Biochemist: Our target is a DUF2845 domain-containing protein from Aliiglaciecola, possibly just one domain of it. DUF marks a domain of unknown function. The binder is an antibody Fv, numbered sequentially along each chain. Structures and binding outcomes here all come from computer models; none is an experimental finding.
Target: MVFNFKRKCILGLCLIFSAGSAYADSMRCGSKLIKTGDSTIDVLLKCGDPNYKEDLSKHQKKHTRVNVERHLYKREKGQLQKILVFHDGVLVEIQNGPRN
Starting Fv: VH: QVQLVQSGAEVKKPGSSVKVSCKASGGDFRIDTISWVRQAPGQGLEWMGSIDLIFGMPNYAQKFQGRVTITADESTSTAYMELSSLRSEDTAVYYCARGITAAGDHWGQGTLVTVSS VL: DIQMTQSPSSVSASVGDRVTITCRASQGIGISVNWYQQKPGKAPKLLIYAARRLQSGVPSRFSGSGSGTDFTLTISSLQPEDFATYYCQQSSSGLTFGQGTKVEIK

Predicted complex (target, then binder):
């Protein structure tokens, strides 16, 4: 019992399972990466159209209102969905959603 | 206009749990991210976790994974943070914050949780 | 987790001084940095988001800059009400705060 526990490929298995955790600040589309600071056009050219768009600009104070859009990318089955928040056409946040 | 009102201060014994509420008014609760941040006496800010109201999905800081549960009730516009297995170093002011992004543009007043035997 | 190293830990300055606070991320985070001000006994207040965007209602003497790993908050002309502790926060993967910079009036 202790031998199986100690030799558990556990170290190897843990390394394998944690390999894909680092991309919350990016979204990969083929060989291309999206990061905060990219423009709306950069994202369109790299990743194509989102599945859904929301205009959230009305949720800002009137006198300091910023154009705010939120885009959903559902991704391939089994991948984490991504929400991209844009202020004045600049990507300011990438959020993870549930797996597709 | 936007307000976040938290539940009152609590005194807890080690090993118990605490559940802090954060009631939102104004704005649209359903489109926000709610984050929980604590501050021990004389210390800096420490993020505990967040919940995305679009999907209802929590995201926890690694340090608190397994001890913290963050939930939201859309019908009452209230978020909750529950911290279990309390110990003296969990003594802190617990804040909730909200925004369309994870940047907290509105903050609750804070809830002091004191853990002592 | 992404670490944020904030410096200096404190600064003593006079009204009218230019104050610069820096944060370094342990890895590249695009522009995913926010800056907060906190006064004793009060909740933090958002000053800057997305590295350089001024939050509504924040005076223009506050500015932010940087991308990638190195970020700066600048107060161009320190005012008496700016005596506070300042925190950077990365929002790229989770949310990690720097340890804070206490700005004291000389």
């Amino acid at each position: 019992m202790v031998f199986n526990f100690k030799r558990k490929c556990i170290l190897g298995l843990c390394l394998i399972f944690s390999a894909g955790s680092a991309y919350a600040d990016s979204m990969r589309c083929g060989s291309k990466l999206i990061k905060t600071g990219d423009s709306t056009i950069d994202v369109l050219l790299k990743c194509g159209d989102p599945n859904y768009k929301e205009d959230l600009s009305k949720h800002q104070k009137k006198h300091t209102r910023v154009n705010v859009e939120r885009h959903l990318y559902k991704r391939e089955k089994g991948q984490l969905q991504k929400i991209l928040v844009f202020h004045d056409g600049v990507l300011v946040e990438i959020q993870n959603g549930p797996r597709n | 206009q936007v307000q976040l009102v938290q539940s009152g201060a609590e005194v807890k014994k080690p090993g118990s749990s605490v559940k802090v509420s954060c009631k939102a008014s104004g704005g649209d609760f359903r489109i926000d991210t709610i984050s929980w941040v604590r501050q021990a006496p004389g210390q800096g800010l420490e993020w505990m976790g967040s919940i995305d109201l679009i999907f209802g999905m929590p995201n926890y800081a690694q340090k608190f994974q397994g001890r913290v549960t963050i939930t939201a009730d859309e019908s009452t516009s209230t978020a909750y943070m529950e911290l279990s297995s309390l110990r003296s170093e969990d003594t802190a002011v617990y804040y909730c914050a909200r925004g369309i992004t994870a940047a907290g543009d509105h903050w609750g007043q804070g809830t002091l949780v004191t853990v002592s035997s | 987790d992404i670490q944020m190293t904030q410096s200096p830990s404190s600064v003593s300055a006079s009204v009218g001084d230019r104050v610069t606070i820096t944060c370094r991320a342990s890895q590249g985070i695009g522009i995913s940095v926010n800056w907060y001000q906190q006064k004793p006994g009060k909740a933090p207040k958002l000053l800057i988001y997305a590295a350089r965007r001024l939050q509504s209602g924040v005076p223009s003497r506050f500015s932010g800059s940087g991308s990638g790993t190195d970020f700066t908050l600048t107060i161009s002309s320190l005012q008496p009400e700016d005596f506070a502790t300042y925190y950077c926060q990365q929002s790229s993967s989770g949310l990690t705060f720097g340890q804070g910079t206490k700005v004291e009036i000389k």
Where does the Fv sit?

Structural biologist: Mostly on the target's strands from V68 to P98, with loops around Y23–D25, K35–G37 and L56–T64 at the edges. The site mixes greasy residues (L56, V68, I83, V85, V90, V92) with lysines K61 and K62, acids D25 and E93, and histidines H59 and H87. In the starting model, VH I100 packs on L56, VH F55 on I83, G97 and P98, and VL Y49 on H87.

Biochemist: Take VH I31N with VL S56N. I31 packs on the target's H59, and its backbone hydrogen-bonds to R70.

Structural biologist: Predicted binding is unchanged, so the starting design stays the best design so far. N31 gives up the H59 packing but keeps the backbone bond and adds a side-chain bond to R70. VL N56 now packs on T64, where S56 only grazes the loop. The pose also shifts. Perhaps the polar contact makes up for the lost greasy one.

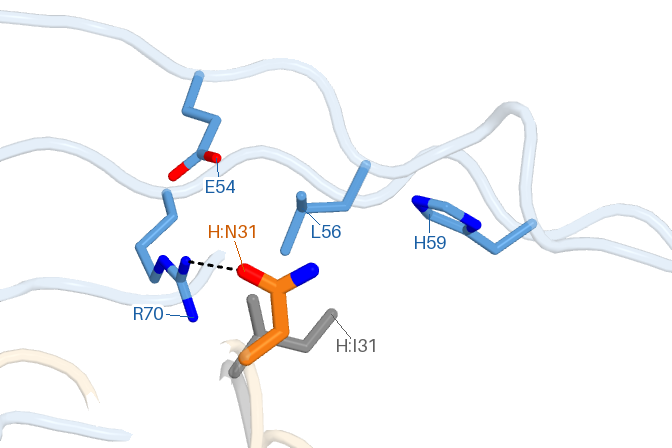
VH I31N beside the target's H59 and R70, with the old side chain gray, the new one orange and the target's residues blue. The close-ups each come from a single predicted structure, whose polar contacts are dashed; the text follows the consensus of the predictions, so the two can differ.

Biochemist: Next, VH I100Y and VL I31F. One position faces L56, the other T36 and G37.

Structural biologist: This variant comes out far behind in the prediction and is not kept. The model no longer settles on a reliable pose, so there are no new contacts to interpret. Both mutations add an aromatic ring, and bulk may be the trouble, but the pair doesn't show which one matters.

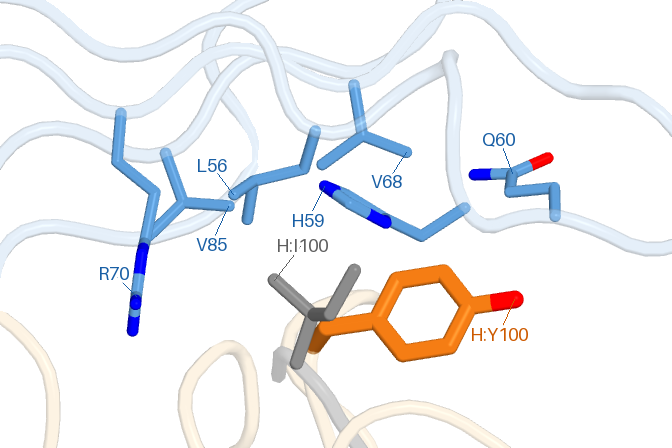
VH I100Y near the target's L56, V68 and V85.

Biochemist: Back at VH 31, what about I31L, paired with VL S93N?

Structural biologist: The pair is predicted to be neutral, and the best design so far stands. L31 still packs on H59, reaches L56 as well, and keeps the backbone bond to R70. VL N93 loses a marginal touch on A24. Leucine is as greasy as isoleucine, which probably explains why so little changes.

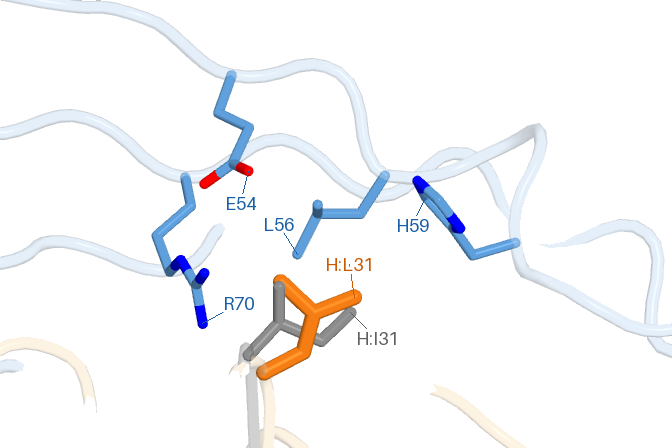
VH I31L beside the target's L56, H59 and R70.

Biochemist: Now VH F55V with VL S32A. F55 covers I83, G97 and P98, while the S32 side chain hydrogen-bonds to T36.

Structural biologist: Predicted binding is reduced, so neither mutation is carried forward. V55 still packs on the same three residues, though with a smaller side chain. A32 has no hydroxyl, so the bond to T36 goes and only a light touch remains. Either loss could contribute, and this variant cannot separate them.

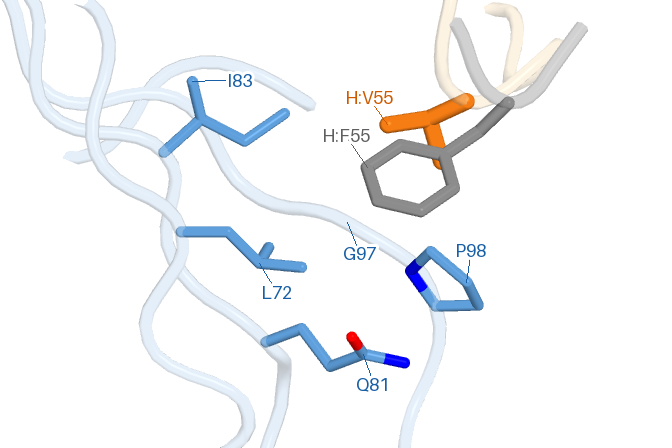
VH F55V over the target's I83, G97 and P98.

Biochemist: Here is a set of four: VH D52L, M57N and A103S, with VL R53F. R53 bonds to H87 and forms a salt bridge with D88.

Structural biologist: Together they are expected to enhance affinity, and all four carry forward in the new best design so far. VH L52 packs on Q95, where D52 only brushes N96. VL F53 trades the H87 and D88 contacts for packing on V90. N57 touches G97 and P98 more lightly than M57, and S103 grazes E93. The I100 backbone also gains a bond to Q95, while I54 leaves R70. A plausible reason is that greasy side chains at 52 and 53 suit this strand surface, but no single mutation can claim the gain.

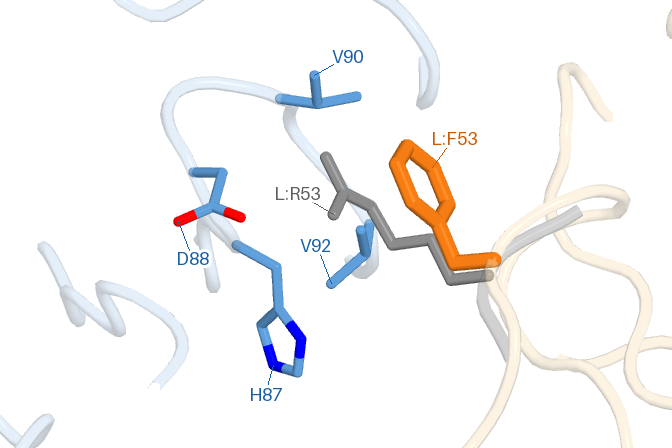
VL R53F near the target's H87, D88 and V90.

Biochemist: On that design, try VL I29P and G94S. The I29 backbone bonds to T36.

Structural biologist: This one comes out behind in the prediction, so the best design so far is unchanged. P29 loses the T36 bond and merely grazes that residue; proline has no backbone N–H, which may limit its options. Yet S94 gains a backbone bond to S21, and VH I54, N59 and A102 pick up packing on I83, A22 and Y23. The contact list alone doesn't account for the drop.

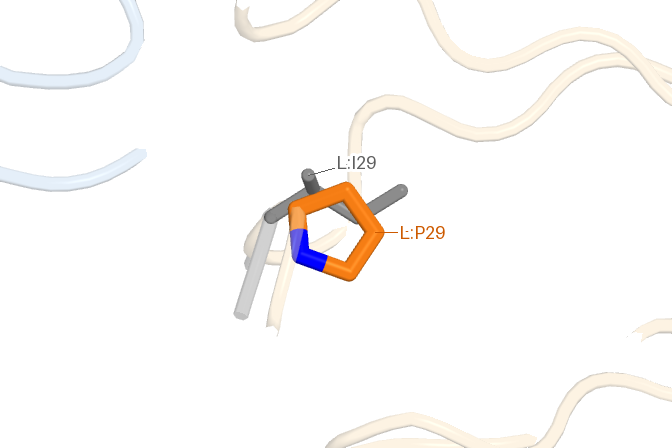
VL I29P, with the old binder laid onto the new pose and no target residue close enough to be drawn.

Biochemist: Then VH D28I and VL L95R. D28 skims H59, and L95 has no steady contact.

Structural biologist: Predicted binding is improved, and both mutations join the best design so far. I28 packs on H59, and VL R95 forms a salt bridge with E93. This comes despite losing the VL I29 backbone bond to T36 and an S56 bond to T64. The likeliest inference is that a positive side chain suits the acidic E93, though I28 may help too.

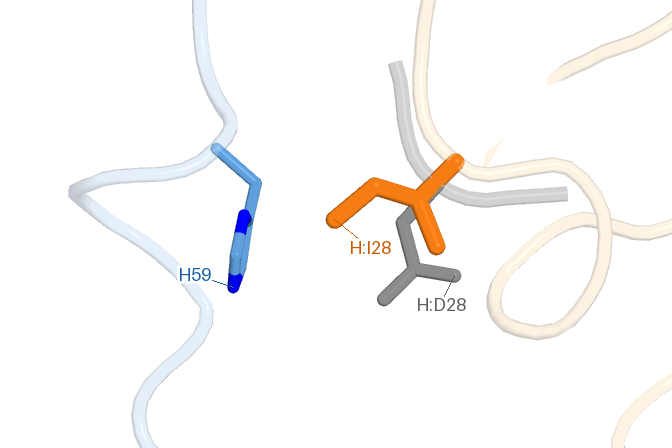
VH D28I beside the target's H59.

Biochemist: Staying on the light chain, consider G30S and Q55E. G30 sits by T36, and Q55 makes no steady contact.

Structural biologist: The pair is predicted to be beneficial and is carried forward as the new best design so far. E55 forms a salt bridge with K62, while S30 only grazes K35 and T36. On the heavy chain, V2 now packs on K61 and D32 forms a salt bridge with it, although the positively charged R98 also lies close to that lysine. VL S56 loses a bond to H63. Added negative charge beside the lysines is a reasonable explanation.

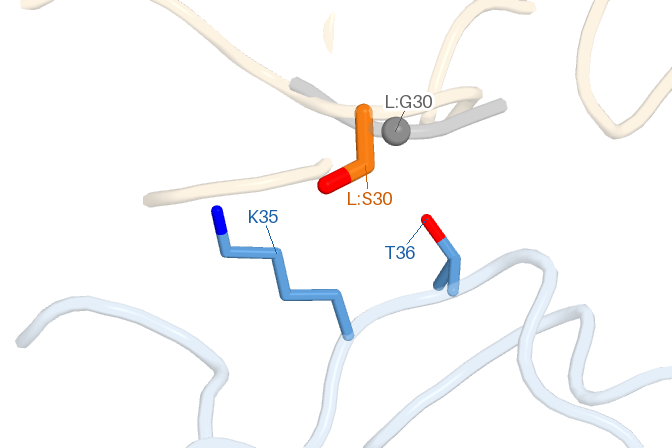
VL G30S near the target's K35 and T36.

Biochemist: What of VH A102H with VL Y49R? A102 bonds to E93 through its backbone; Y49 bonds to H87 and packs on H87 and V92.

Structural biologist: The combination is predicted to be deleterious, and the best design so far holds. H102 keeps the backbone bond and adds packing on E93 and Q95. R49 keeps its packing but loses the H87 bond. Farther away, V2 and D32 let go of K61, and T33 loses its bond to Q95. New contacts, including a VL R95 salt bridge with D25, don't compensate. Losing the tyrosine's polar contact may matter, but the two mutations aren't separated.

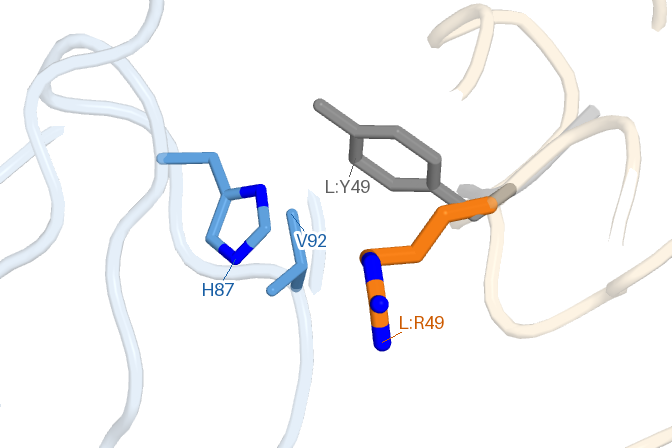
VL Y49R beside the target's H87 and V92.

Biochemist: Y49 again, this time as Y49T, with VH R98W. R98 packs on K61 despite the like charge.

Structural biologist: Predicted binding is reduced once more, and neither mutation is kept. T49 still packs on H87 and V92 but, like R49, lacks the bond to H87. W98 has no steady target contact, and the V2 and D32 contacts with K61 disappear, as does H106 packing on K62. Removing a positive charge near K61 might be expected to help, so charge alone doesn't explain this result.

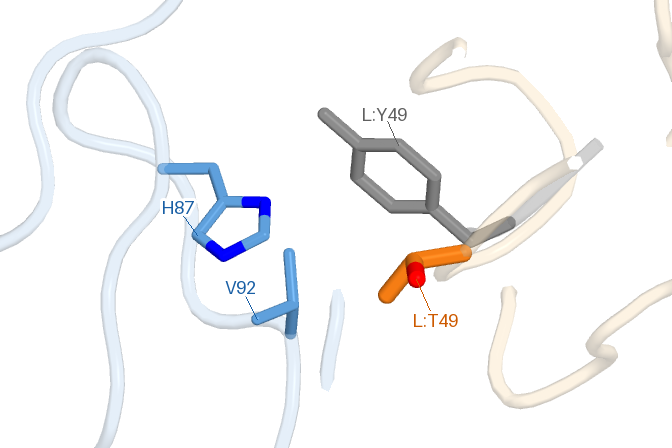
VL Y49T beside the target's H87 and V92.

Biochemist: Four at once: VH F55Q and H106E, VL A50F and S91H. F55 now covers L72 as well as I83, G97 and P98; H106 packs on K61 and K62, and A50 on V92.

Structural biologist: This variant falls far behind in the prediction, and the best design so far remains. No trustworthy pose emerges, so the fate of each contact is unknown. A polar glutamine over greasy L72 and I83 is one possible culprit, but three other mutations came with it.

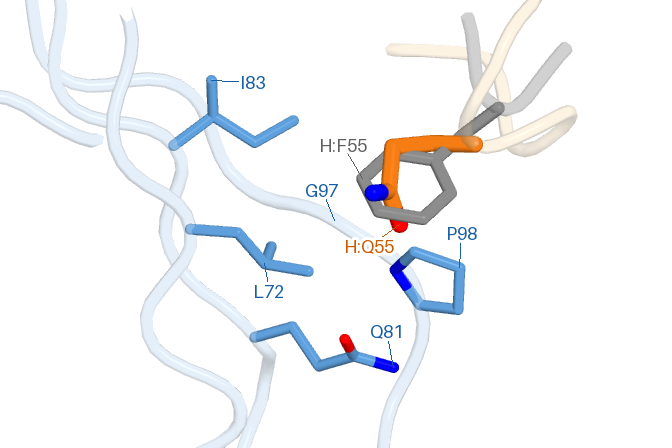
VH F55Q near the target's L72, I83, G97 and P98.

Biochemist: How about two arginines, VL S92R and G94R, near D25?

Structural biologist: They are predicted to be neutral, so the best design so far is not replaced. R92 keeps the backbone-to-backbone bond with D25, and R94 only skims Y23 and D25. Opposite charges might be expected to attract, but the model shows no new salt bridge, which may be why nothing is gained. VH F55 picks up Q81 while I100 loses V85.

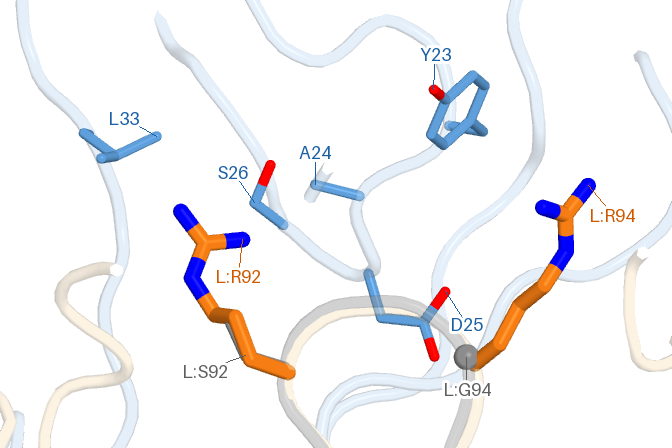
VL S92R and G94R near the target's Y23 and D25.

Biochemist: Now VH L52G with A102P. L52 packs on I83 and Q95, and the A102 backbone bonds to E93.

Structural biologist: The pair comes out far behind in the prediction and is dropped. Both positions lose their steady contacts and the pose shifts. The K61 contacts of V2 and D32 vanish, as does T33's bond to Q95, while I54 gains packing on R70 and I83. Glycine has no side chain to cover the strands, a likely part of the problem, but A102P is there too.

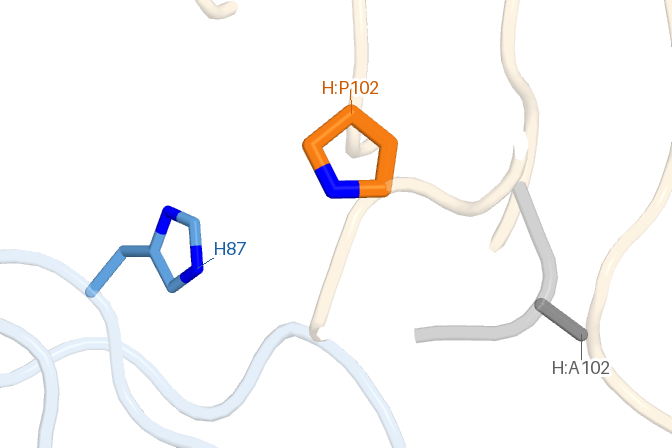
VH A102P near the target's H87, with the old binder laid onto the new pose.

Biochemist: A subtle one: VH D32E, with VL S30L. D32 holds the salt bridge to K61.

Structural biologist: Even so, it is predicted to be strongly deleterious, and the best design so far stays. E32 carries the same charge but makes no steady contact. VL L30 packs on K35, and E55 now pairs with K61. V2, L52 and N57 lose contacts with K61, Q95 and N96. The longer glutamate may not fit where aspartate does, though S30L could share the blame.

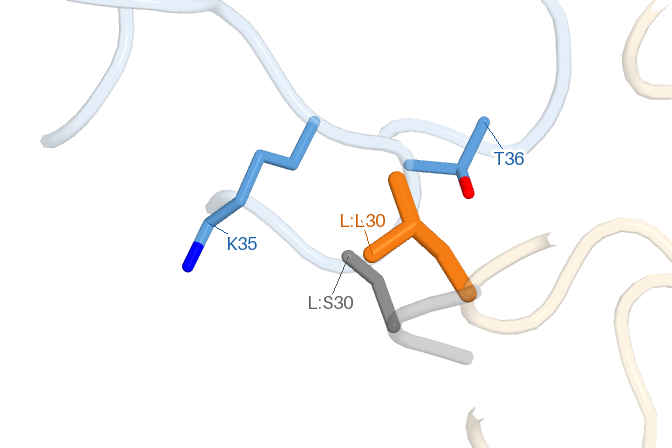
VL S30L near the target's K35 and T36.

Biochemist: Consider VH I28N and P58Y. I28 packs on H59; P58 touches nothing steadily.

Structural biologist: The variant is expected to reduce affinity, so I28 and P58 remain. N28 loses H59, and Y58 finds no target contact. T33 and L52 also lose contacts with Q95, and F55 leaves P98. Asparagine is a poorer greasy partner than isoleucine, which fits the loss at 28, but the effect of Y58 is not isolated.

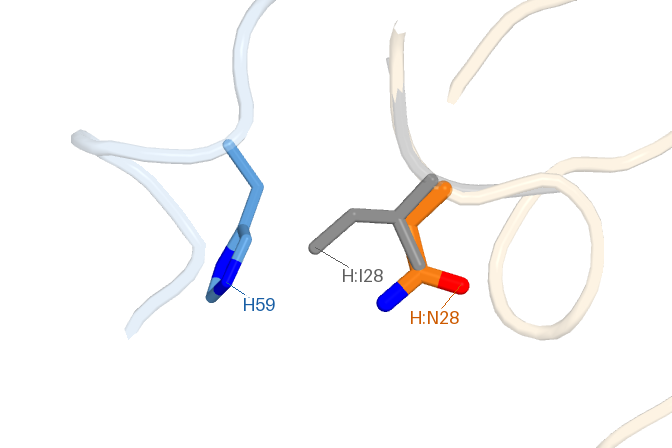
VH I28N beside the target's H59.

Biochemist: Another four: VH P58F and I100L, VL I31L and S56T. By now I100 packs on L56, V68 and V85.

Structural biologist: They come out behind in the prediction, and none is adopted. L100 keeps L56 and gains Q60, but loses V68, V85 and the backbone bond to Q95. VL L31 preserves its contacts, T56 loses its bond to H63, and F58 reaches nothing. The shape of isoleucine may suit the pocket at 100 better than leucine's, but that remains a guess with four mutations together.

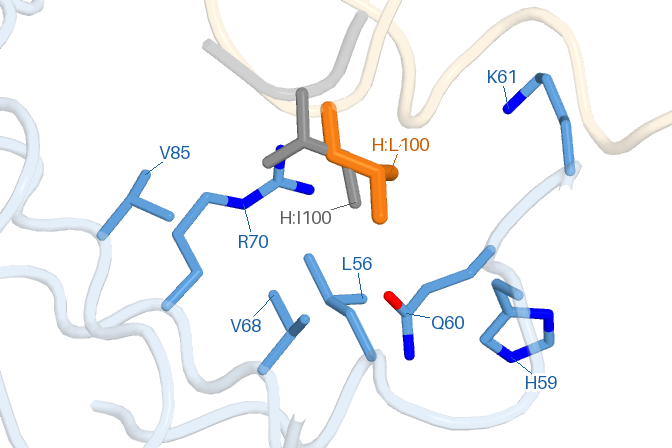
VH I100L near the target's L56, Q60, V68 and V85.

Biochemist: VH I28L with G99R, then. G99 lightly touches K61.

Structural biologist: Predicted binding is reduced, and the best design so far is retained. L28 still packs on H59, so that contact doesn't explain the drop. R99 grazes H87 instead of K61, the pose shifts, and V2, D32 and R98 all lose K61. New contacts from F55, T101 and A102 don't make up for it. A bulky, positive arginine replacing glycine near a lysine is the more likely cause.

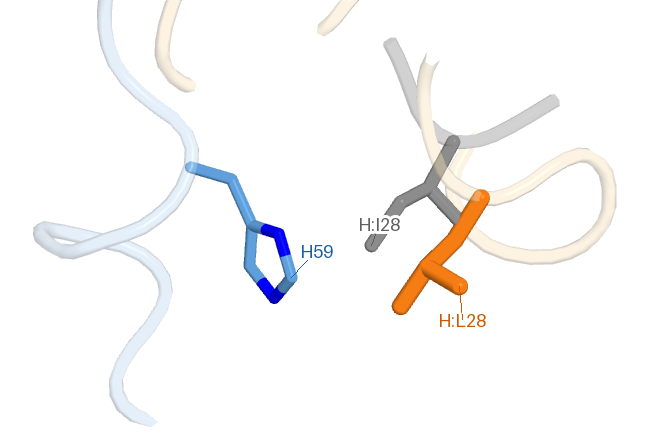
VH I28L beside the target's H59.

Biochemist: And VH I100Y on the current design, with VL R95V?

Structural biologist: That is far behind in the prediction, so it isn't carried forward. Y100 keeps V68 and the Q95 backbone bond and adds Q60, but loses L56 and V85. V95 packs on Y23 in place of the salt bridge with E93. D32 also loses its salt bridge with K61. Swapping the charged R95 for a neutral side chain plausibly hurts, as may the tyrosine's bulk.

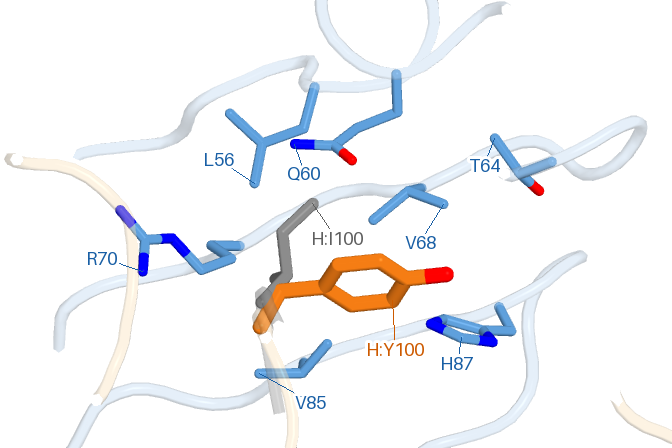
VH I100Y near the target's L56, V68 and V85.

Biochemist: So which design finishes on top?

Structural biologist: The one carrying VH D28I, D52L, M57N and A103S, with VL G30S, R53F, Q55E and L95R. Its predicted binding is far better than the start's, and its modelled interface is confident.
Final Fv: VH: QVQLVQSGAEVKKPGSSVKVSCKASGGIFRIDTISWVRQAPGQGLEWMGSILLIFGNPNYAQKFQGRVTITADESTSTAYMELSSLRSEDTAVYYCARGITASGDHWGQGTLVTVSS VL: DIQMTQSPSSVSASVGDRVTITCRASQGISISVNWYQQKPGKAPKLLIYAARFLESGVPSRFSGSGSGTDFTLTISSLQPEDFATYYCQQSSSGRTFGQGTKVEIK

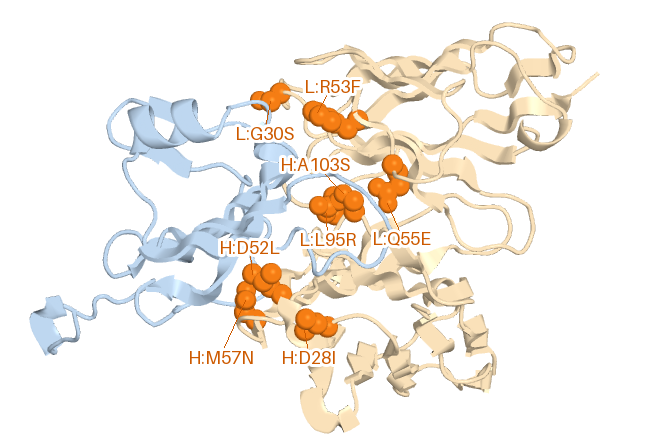
The whole final complex, target pale blue and binder pale orange, with the side chains that differ from the start as orange spheres.

Biochemist: What does this target want from a binder?

Structural biologist: The predictions favor greasy side chains over the strands: VH I100 against L56, V68 and V85, L52 on I83 and Q95, F55 on L72, I83, G97 and P98, and VL F53 on V90. At VH 100, tyrosine falls far behind twice and leucine falls behind once, always in company. VH 28 favors isoleucine on H59, while VH 31 tolerates isoleucine, leucine or asparagine, at least in the starting design.

Charge should be matched locally. VH D32 suits K61, VL E55 suits K62 and VL R95 suits E93, but extra arginines near D25 add nothing. VL Y49 seems worth keeping for its bond to H87, since arginine and threonine both lose it in weaker variants.

Best avoided are small or polar replacements at VH 52 and 55, histidine or proline at VH 102, arginine at VH 99, and glutamate for VH D32. Most of these were tested in combination, so they are cautions rather than proven single effects.